# Reading a nanobody interface on an antitoxin toxin-binding domain

The target is a toxin-binding domain-containing protein of the antitoxin Xre/MbcA/ParS type, from Hyphomicrobiales; the chain used may be one domain of it. Antitoxins of this kind neutralise a partner toxin.

Target sequence: MFIIPQRTRRHRAEKNQPLTVEESDRAVRLVRVQTLAGDTFDVDKANIWLRRSLAELHGETPLAVAQTETGGRVVETILGKIACGAAA

The site combines two helical stretches, Thr35 to Thr40 and Glu76 to Cys84, with the neighbouring loop residues Phe41, Asp42, Gly85 and Ala86. It offers greasy patches (Leu36, Leu79, Ala83), an acidic residue (Asp39) and exposed backbone.

The binder is a nanobody, numbered sequentially along the chain.

Starting binder sequence: QVKLEESGGGLVQAGGSLRLSCAASGRSFSSYALGWFRQTPGKERELVAAISRLGLFTHYADSVKGRFTISRDNAKSTVYLQMNSLKPEDTAVYYCAANDLEKGYNYWGPGTQVTVSS

Modelled complex:
């Protein structure tokens, strides 16, 4: 079972087809990360932070890293430290 | 500006419980992460518990994990510290503090004394 390319996902959405398990899991994870970033920052700052290249992510963005389950957990850990004042 | 005032401190026997409250007035309470700190004479203030703006993240010092619970009610502009299974070592002045993420924990209440007798 393979990850569906973005163009195929848009085509499937236009035909009202359901997402694969992988597509659904990624979508839920990205929403969760965005929600946690909004809990940490305001919405505008959260959107900026999610697209910012971070040294603790070896130059990757939080959004790119969260494309995987393991990366999502790393991003959530970083957010928790910031949100509670550990890394601010 | 946010102004903070703690309440609920006092004298309690070891093994007992207290609930601290911190009422906020001024700017929007939901814009701040909140923390409870404590300090004994001759020592630096230590972070006891912290909670994010909407409560999705919490953090506890190892010495209180499992015994203390931080919570917040943004509609009432109040943060709480439920303190169970208290020990004489928990005796301290407890401070509520607010963190705006730009300046860190920059807003502080006057503190409330908690004394746990053996």
């Amino acid at each position: 079972m393979f990850i569906i390319p973005q163009r195929t996902r848009r085509h499937r959405a236009e035909k009202n087809q359901p997402l694969t398990v992988e597509e659904s899991d990624r979508a839920v994870r990205l929403v969760r990360v965005q929600t946690l970033a909004g809990d940490t920052f305001d919405v505008d700052k959260a959107n900026i932070w999610l697209r910012r290249s971070l040294a603790e992510l070896h130059g990757e963005t939080p959004l790119a890293v969260a494309q995987t389950e393991t990366g999502g957990r790393v991003v959530e850990t970083i957010l928790g430290k910031i949100a509670c004042g550990a890394a601010a | 500006q946010v102004k903070l005032e703690e309440s609920g401190g006092g004298l309690v026997q070891a093994g007992g419980s207290l609930r601290l409250s911190c009422a906020a007035s001024g700017r929007s309470f939901s814009s701040y992460a909140l923390g409870w700190f404590r300090q004994t004479p001759g020592k630096e203030r230590e972070l006891v518990a912290a909670i994010s703006r909407l409560g999705l993240f919490t953090h506890y010092a190892d010495s209180v994990k499992g015994r203390f619970t931080i919570s917040r009610d943004n509609a009432k502009s109040t943060v709480y510290l439920q303190m169970n299974s208290l020990k004489p070592e928990d005796t301290a002045v407890y401070y509520c503090a607010a963190n705006d993420l730009e300046k860190g924990y920059n807003y502080w209440g006057p503190g409330t004394q908690v004394t746990v007798s053996s």

In the starting model, CDR2 does most of the work. Phe57 packs on target Leu36, Leu79, Gly80 and Ala83, while Ser52, Arg53 and Leu54 gather around Asp39. From CDR3, Tyr105 hydrogen-bonds to the backbone of Cys84, and Glu102 forms a salt bridge with Lys45.

All structures and binding outcomes here are computer estimates drawn from predicted interfaces; nothing has been measured. Each variant is compared with the parent sequence, meaning the best design so far.

## L54R

A change is made to the binder: L54R. The predicted outcome for binding is a decline, so the parent sequence stands. Leu54, in CDR2, packs on target Asp39 and hydrogen-bonds to it through its own backbone. Arg54 keeps both contacts and adds a salt bridge to Asp39, but neighbouring Arg53 stops packing there. Two adjacent arginines beside one acidic residue may repel each other.

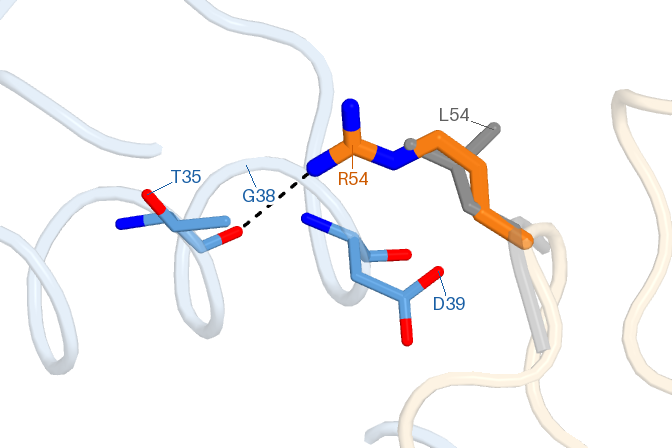
Close-up of L54R, with the old side chain gray, the new one orange and target residues Thr35, Gly38 and Asp39 blue. Throughout, dashed lines are the polar contacts of just the one model drawn; the discussion ignores those that don't recur across predictions.

## F57L and L101A

In this binder, F57L and L101A together are predicted to reduce binding severely, and neither is kept. In CDR2, Leu57 still packs on target Leu36 and Leu79 but loses Gly80 and Ala83. In CDR3, Leu101 makes only light contact with Thr40, Phe41 and Ile82, and Ala101 makes no lasting contact. Both new side chains are smaller, which probably leaves the surface less well covered, though the pair cannot be separated.

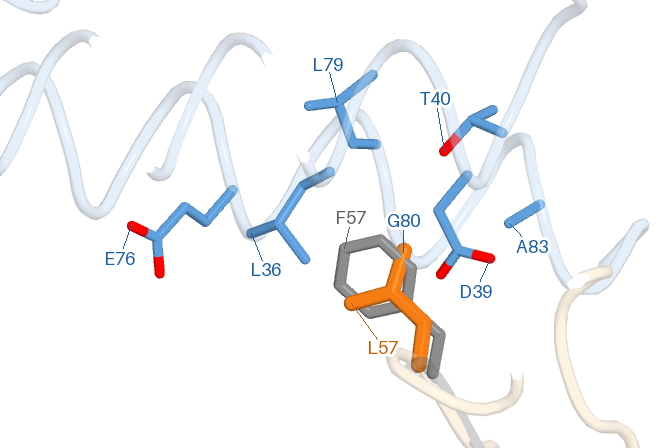
Close-up of F57L, with target residues Leu36, Asp39, Thr40, Glu76, Leu79, Gly80 and Ala83.

## I51V

With I51V, this binder is expected to grip the target about the same, and the parent sequence is retained. Ile51 sits in CDR2 at the edge of the contact, only grazing target Cys84, and Val51 does likewise. Tyr105 gains packing on Gly85. Trading one small greasy side chain for another probably matters little at so marginal a position.

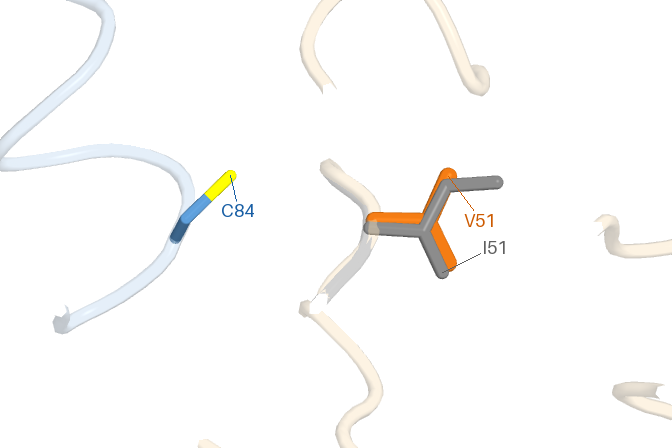
Close-up of I51V, with target residue Cys84.

## L101F

A change is made to the binder: L101F. The modelled outcome for binding is a decline, and Leu101 stays. The contacts alone do not explain this: Phe101 packs on target Phe41 and Lys45, where Leu101 had only light contacts, and Tyr105 adds packing on Cys84. More contact in the model does not guarantee a better prediction.

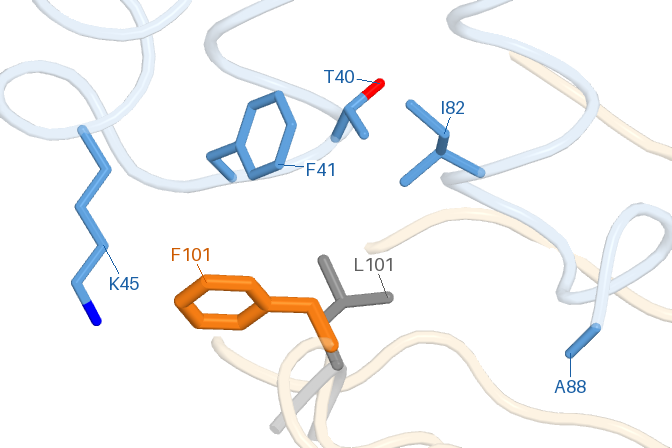
Close-up of L101F, with target residues Thr40, Phe41, Lys45, Ile82 and Ala88.

## N99Y

In this binder, N99Y is predicted to boost binding, and it is carried forward in a new parent sequence. Asn99, in CDR3, scarcely meets target Gly85, whereas Tyr99 packs on both Cys84 and Gly85. His59 gains packing on Ala86 and Tyr105 on Gly85, while Glu102 loses its salt bridge with Lys45. The larger aromatic ring likely covers this edge of the site better, outweighing the lost salt bridge.

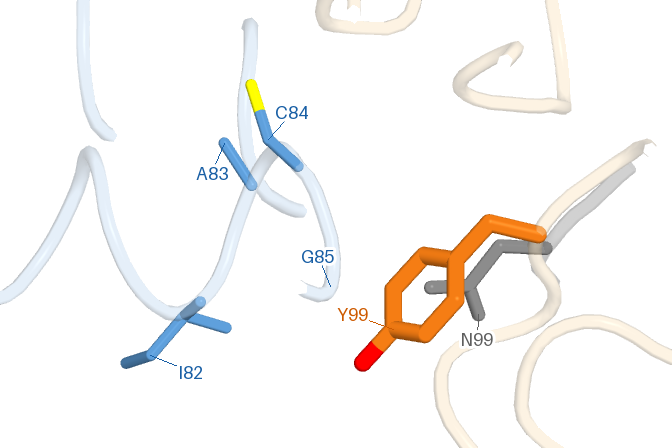
Close-up of N99Y, with target residues Ile82, Ala83, Cys84 and Gly85.

## S52F

With S52F, this binder is expected to grip the target far worse, so Ser52 is kept. In the parent, this small CDR2 residue hydrogen-bonds to target Asp39. With Phe52, the model gives no reliable placement of the binder, so there are no new contacts to interpret. Phenylalanine is much bulkier than serine and may simply not fit.

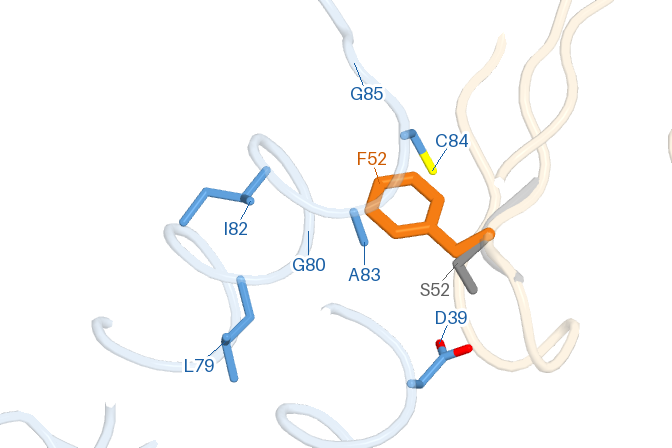
Close-up of S52F laid onto the earlier design's pose, with target residues Asp39, Leu79, Gly80, Ile82, Ala83, Cys84 and Gly85.

## F57Y

A change is made to the binder: F57Y. The predicted outcome for binding is a decline, and Phe57 remains. Tyr57 preserves the packing on target Leu36, Leu79, Gly80 and Ala83 and adds a hydrogen bond to the backbone of Glu76. Tyr99 also gains one, to the backbone of Ile82. Nothing in these contacts accounts for the loss.

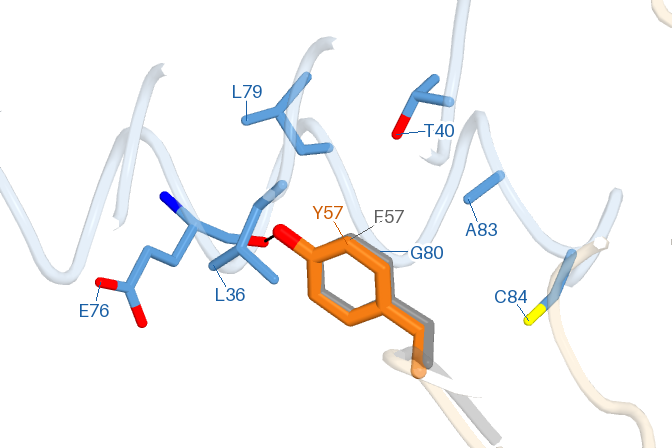
Close-up of F57Y, with target residues Leu36, Thr40, Glu76, Leu79, Gly80, Ala83 and Cys84.

## A50V

In this binder, A50V is predicted to reduce binding drastically, and the parent sequence is unchanged. Ala50, in CDR2, packs on target Cys84. The Val50 variant has no dependable modelled pose, so its contacts cannot be compared. Valine is only modestly larger than alanine, which suggests that there is little spare room here.

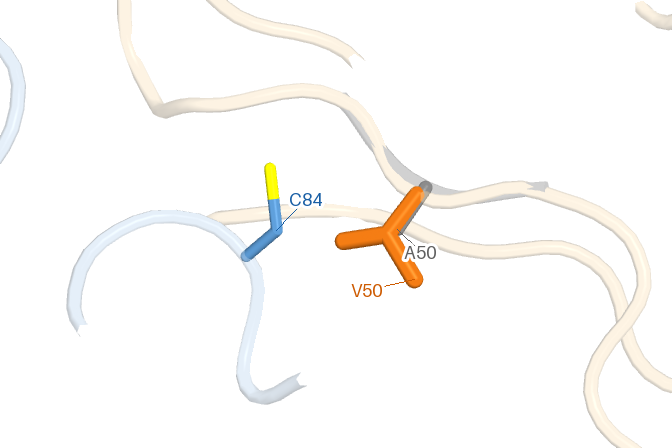
Close-up of A50V laid onto the earlier design's pose, with target residue Cys84.

## A50T and L56I

With A50T and L56I, this binder is expected to grip the target far worse, and both are dropped. Thr50 still packs on target Cys84. Ile56, also in CDR2, still packs on Leu36 and Asp39 but loses the backbone hydrogen bond that Leu56 makes to Asp39. Elsewhere, His59 loses Ala86 and Tyr105 loses Gly85. The lost contacts fit the decline, but they cannot be assigned to either mutation.

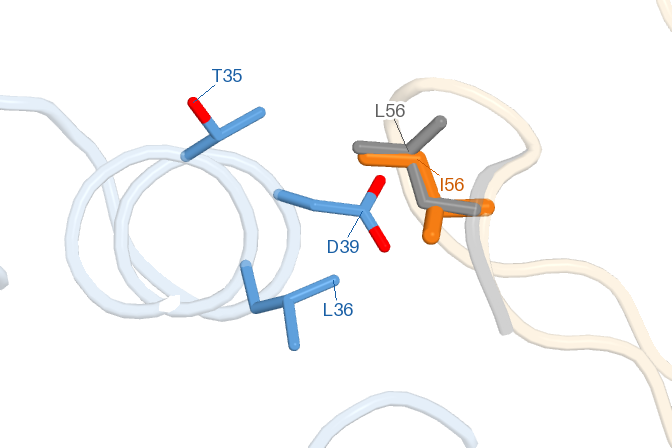
Close-up of L56I, with target residues Thr35, Leu36 and Asp39.

## R53K

A change is made to the binder: R53K. The predicted outcome for binding is an improvement, and Lys53 joins Tyr99 in the parent sequence. In CDR2, the Arg53 side chain hydrogen-bonds to the backbone of target Gly38 and Phe41. Lys53 keeps the Phe41 bond, packs on Asp39 and hydrogen-bonds to it through its own backbone. Tyr99 gains a hydrogen bond to the backbone of Ile82. Lysine keeps the positive charge, which probably suits acidic Asp39.

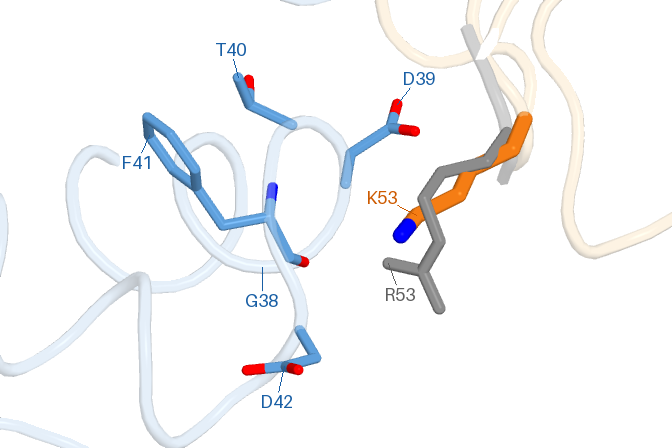
Close-up of R53K, with target residues Gly38, Asp39, Thr40, Phe41 and Asp42.

## L56T and Y105I

In this binder, L56T and Y105I together are predicted to reduce binding severely, so neither is adopted. The parent's Leu56 packs on target Leu36 and Asp39, and Tyr105 in CDR3 hydrogen-bonds to the backbone of Cys84 and packs on Gly85. The double variant yields no trustworthy pose. Isoleucine cannot replace tyrosine's side-chain hydrogen bond, a likely contributor, but the share of each mutation is unknown.

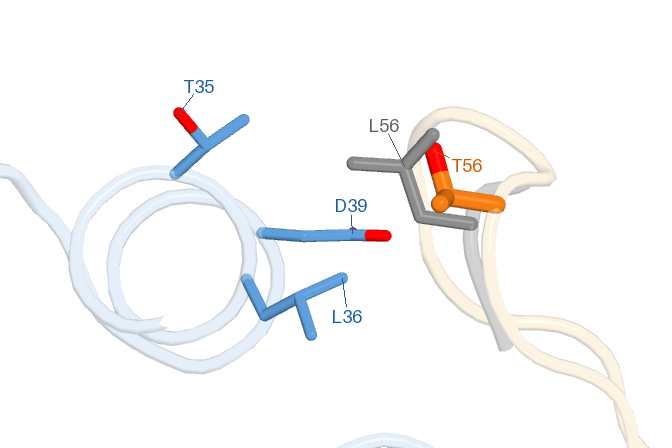
Close-up of L56T laid onto the earlier design's pose, with target residues Thr35, Leu36 and Asp39.

## Y99W

With Y99W, this binder is expected to grip the target far worse, and Tyr99 stays. Tyr99 packs on target Cys84 and Gly85 and hydrogen-bonds to the backbone of Ile82. In the variant the whole pose shifts, and Trp99 settles on nothing. His59 loses Cys84 and Leu101 loses Phe41. Tryptophan's greater bulk may be too much for this spot.

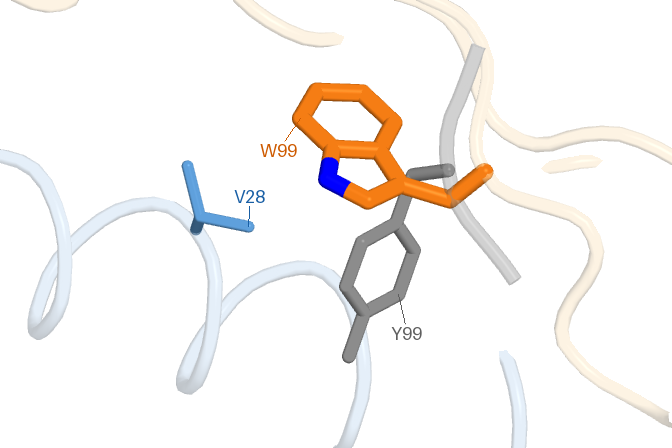
Close-up of Y99W, the old binder laid onto the new pose, with target residue Val28.

## F57Q and T58F

A change is made to the binder: F57Q with T58F. The predicted outcome for binding is an improvement, and both enter the parent sequence. Gln57 gives up Leu79 but still packs on target Leu36, Gly80 and Ala83. It adds hydrogen bonds to Asp39, Thr40 and the backbone of Leu36 and Gly80. Phe58, like Thr58, only skims Cys84. Tyr99 gains Ala83 and Tyr105 gains Cys84, while Lys53 loses both its hydrogen bonds and Leu56 loses Leu36. The polar amide of Gln57 likely helps, but the pair was tested together.

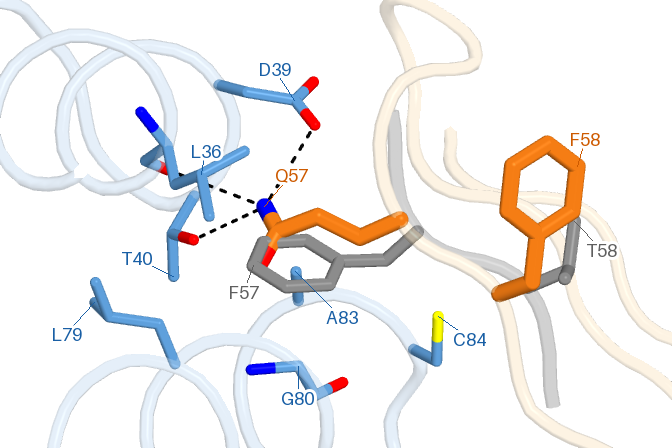
Close-up of F57Q and T58F, with target residues Leu36, Asp39, Thr40, Leu79, Gly80, Ala83 and Cys84.

## Q57Y

In this binder, Q57Y is predicted to reduce binding greatly, so Gln57 is retained. Tyr57 packs on target Leu36, Leu79 and Gly80 but loses Ala83 and every hydrogen bond Gln57 made. Lys53 and Leu56 regain backbone hydrogen bonds to Asp39, and Leu56 again packs on Leu36, while His59 loses Cys84. The missing side-chain hydrogen bonds are the likeliest reason for the decline.

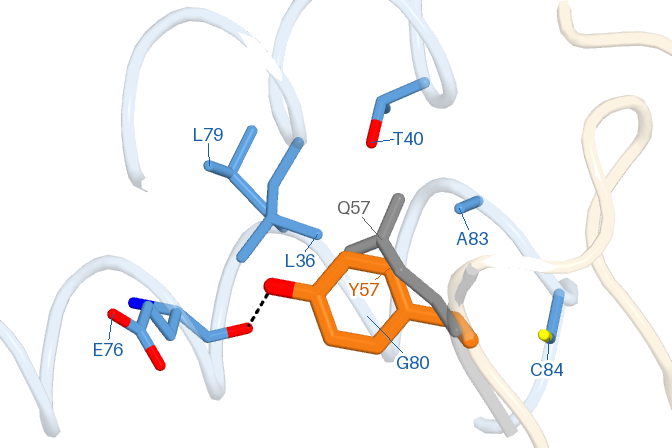
Close-up of Q57Y, with target residues Leu36, Thr40, Glu76, Leu79, Gly80, Ala83 and Cys84.

## S52R and F58M

With S52R and F58M, this binder is expected to grip the target far worse, and the parent sequence is kept. Ser52 hydrogen-bonds to target Asp39, and Phe58 lightly touches Cys84. The variant has no reliable pose. Arginine's size at position 52 may be a problem despite its favourable charge, but F58M could also contribute.

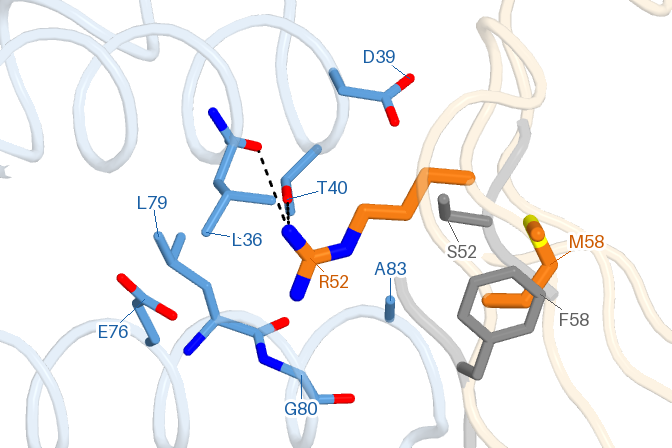
Close-up of S52R and F58M, with target residues Leu36, Asp39, Thr40, Glu76, Leu79, Gly80 and Ala83.

## S52R and L101M

A change is made to the binder: S52R with L101M. The predicted outcome for binding is a steep decline, and neither mutation is kept. The parent has Ser52 bonded to target Asp39 and Leu101 packed on Phe41. Again the model finds no dependable pose. Bulk at position 52 is a plausible cause, though L101M is not tested separately.

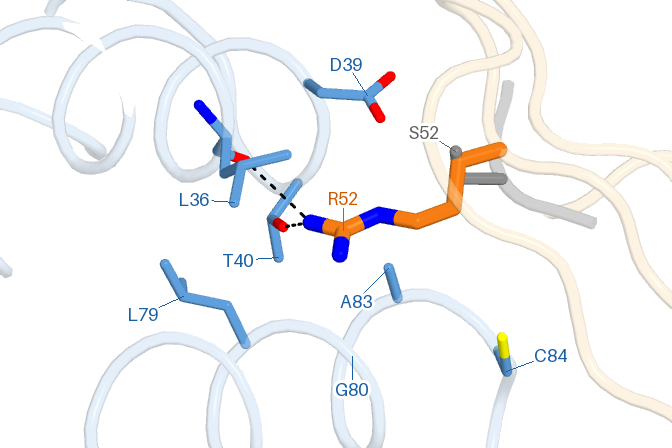
Close-up of S52R, with target residues Leu36, Asp39, Thr40, Leu79, Gly80, Ala83 and Cys84.

## The resulting design

The best design carries N99Y, R53K, F57Q and T58F, and is predicted to bind far better than the starting binder.

Final binder sequence: QVKLEESGGGLVQAGGSLRLSCAASGRSFSSYALGWFRQTPGKERELVAAISKLGLQFHYADSVKGRFTISRDNAKSTVYLQMNSLKPEDTAVYYCAAYDLEKGYNYWGPGTQVTVSS

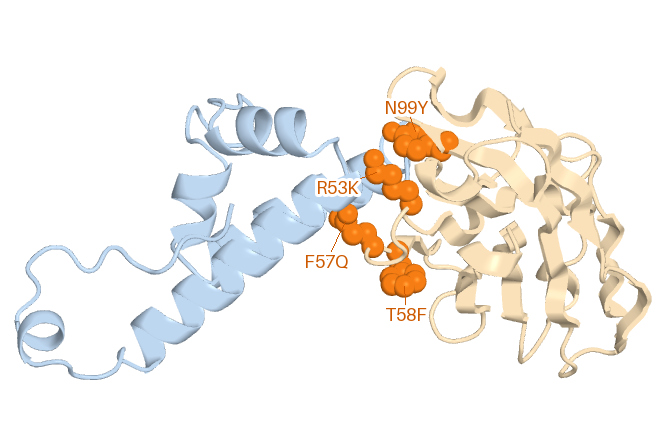
The whole final complex, with the target pale blue, the binder pale orange and the side chains that differ from the start as orange spheres.

## What this target wants from a binder

The predictions favor a CDR2 that fits closely and hydrogen-bonds well. Position 50 favors small alanine: valine alone is predicted to fail, and threonine does so alongside L56I. Position 52 favors serine, small and able to hydrogen-bond to Asp39. Phenylalanine fails there alone, and arginine fails in two different pairs.

Around Asp39, lysine is preferred to arginine at 53, and leucine to arginine at 54. Leucine also looks best at 56, though both replacements were tested with a second mutation. At 57, glutamine can reach Asp39, Thr40 and the backbone of Leu36 and Gly80. It arrived with Phe58, whose own value is unresolved, but changing it to tyrosine alone is strongly disfavored.

In CDR3, position 99 wants tyrosine, since asparagine reaches too little and tryptophan displaces the pose. Leucine is favored at 101: phenylalanine alone is worse, while alanine and methionine were tried only in failing pairs. Tyr105 is worth keeping for its bond to the Cys84 backbone, though its one replacement was also paired.

What to avoid, then, is bulk at 50 and 52, and judging a mutation by its contact list alone: L54R, L101F and F57Y all add contacts yet are predicted to bind worse.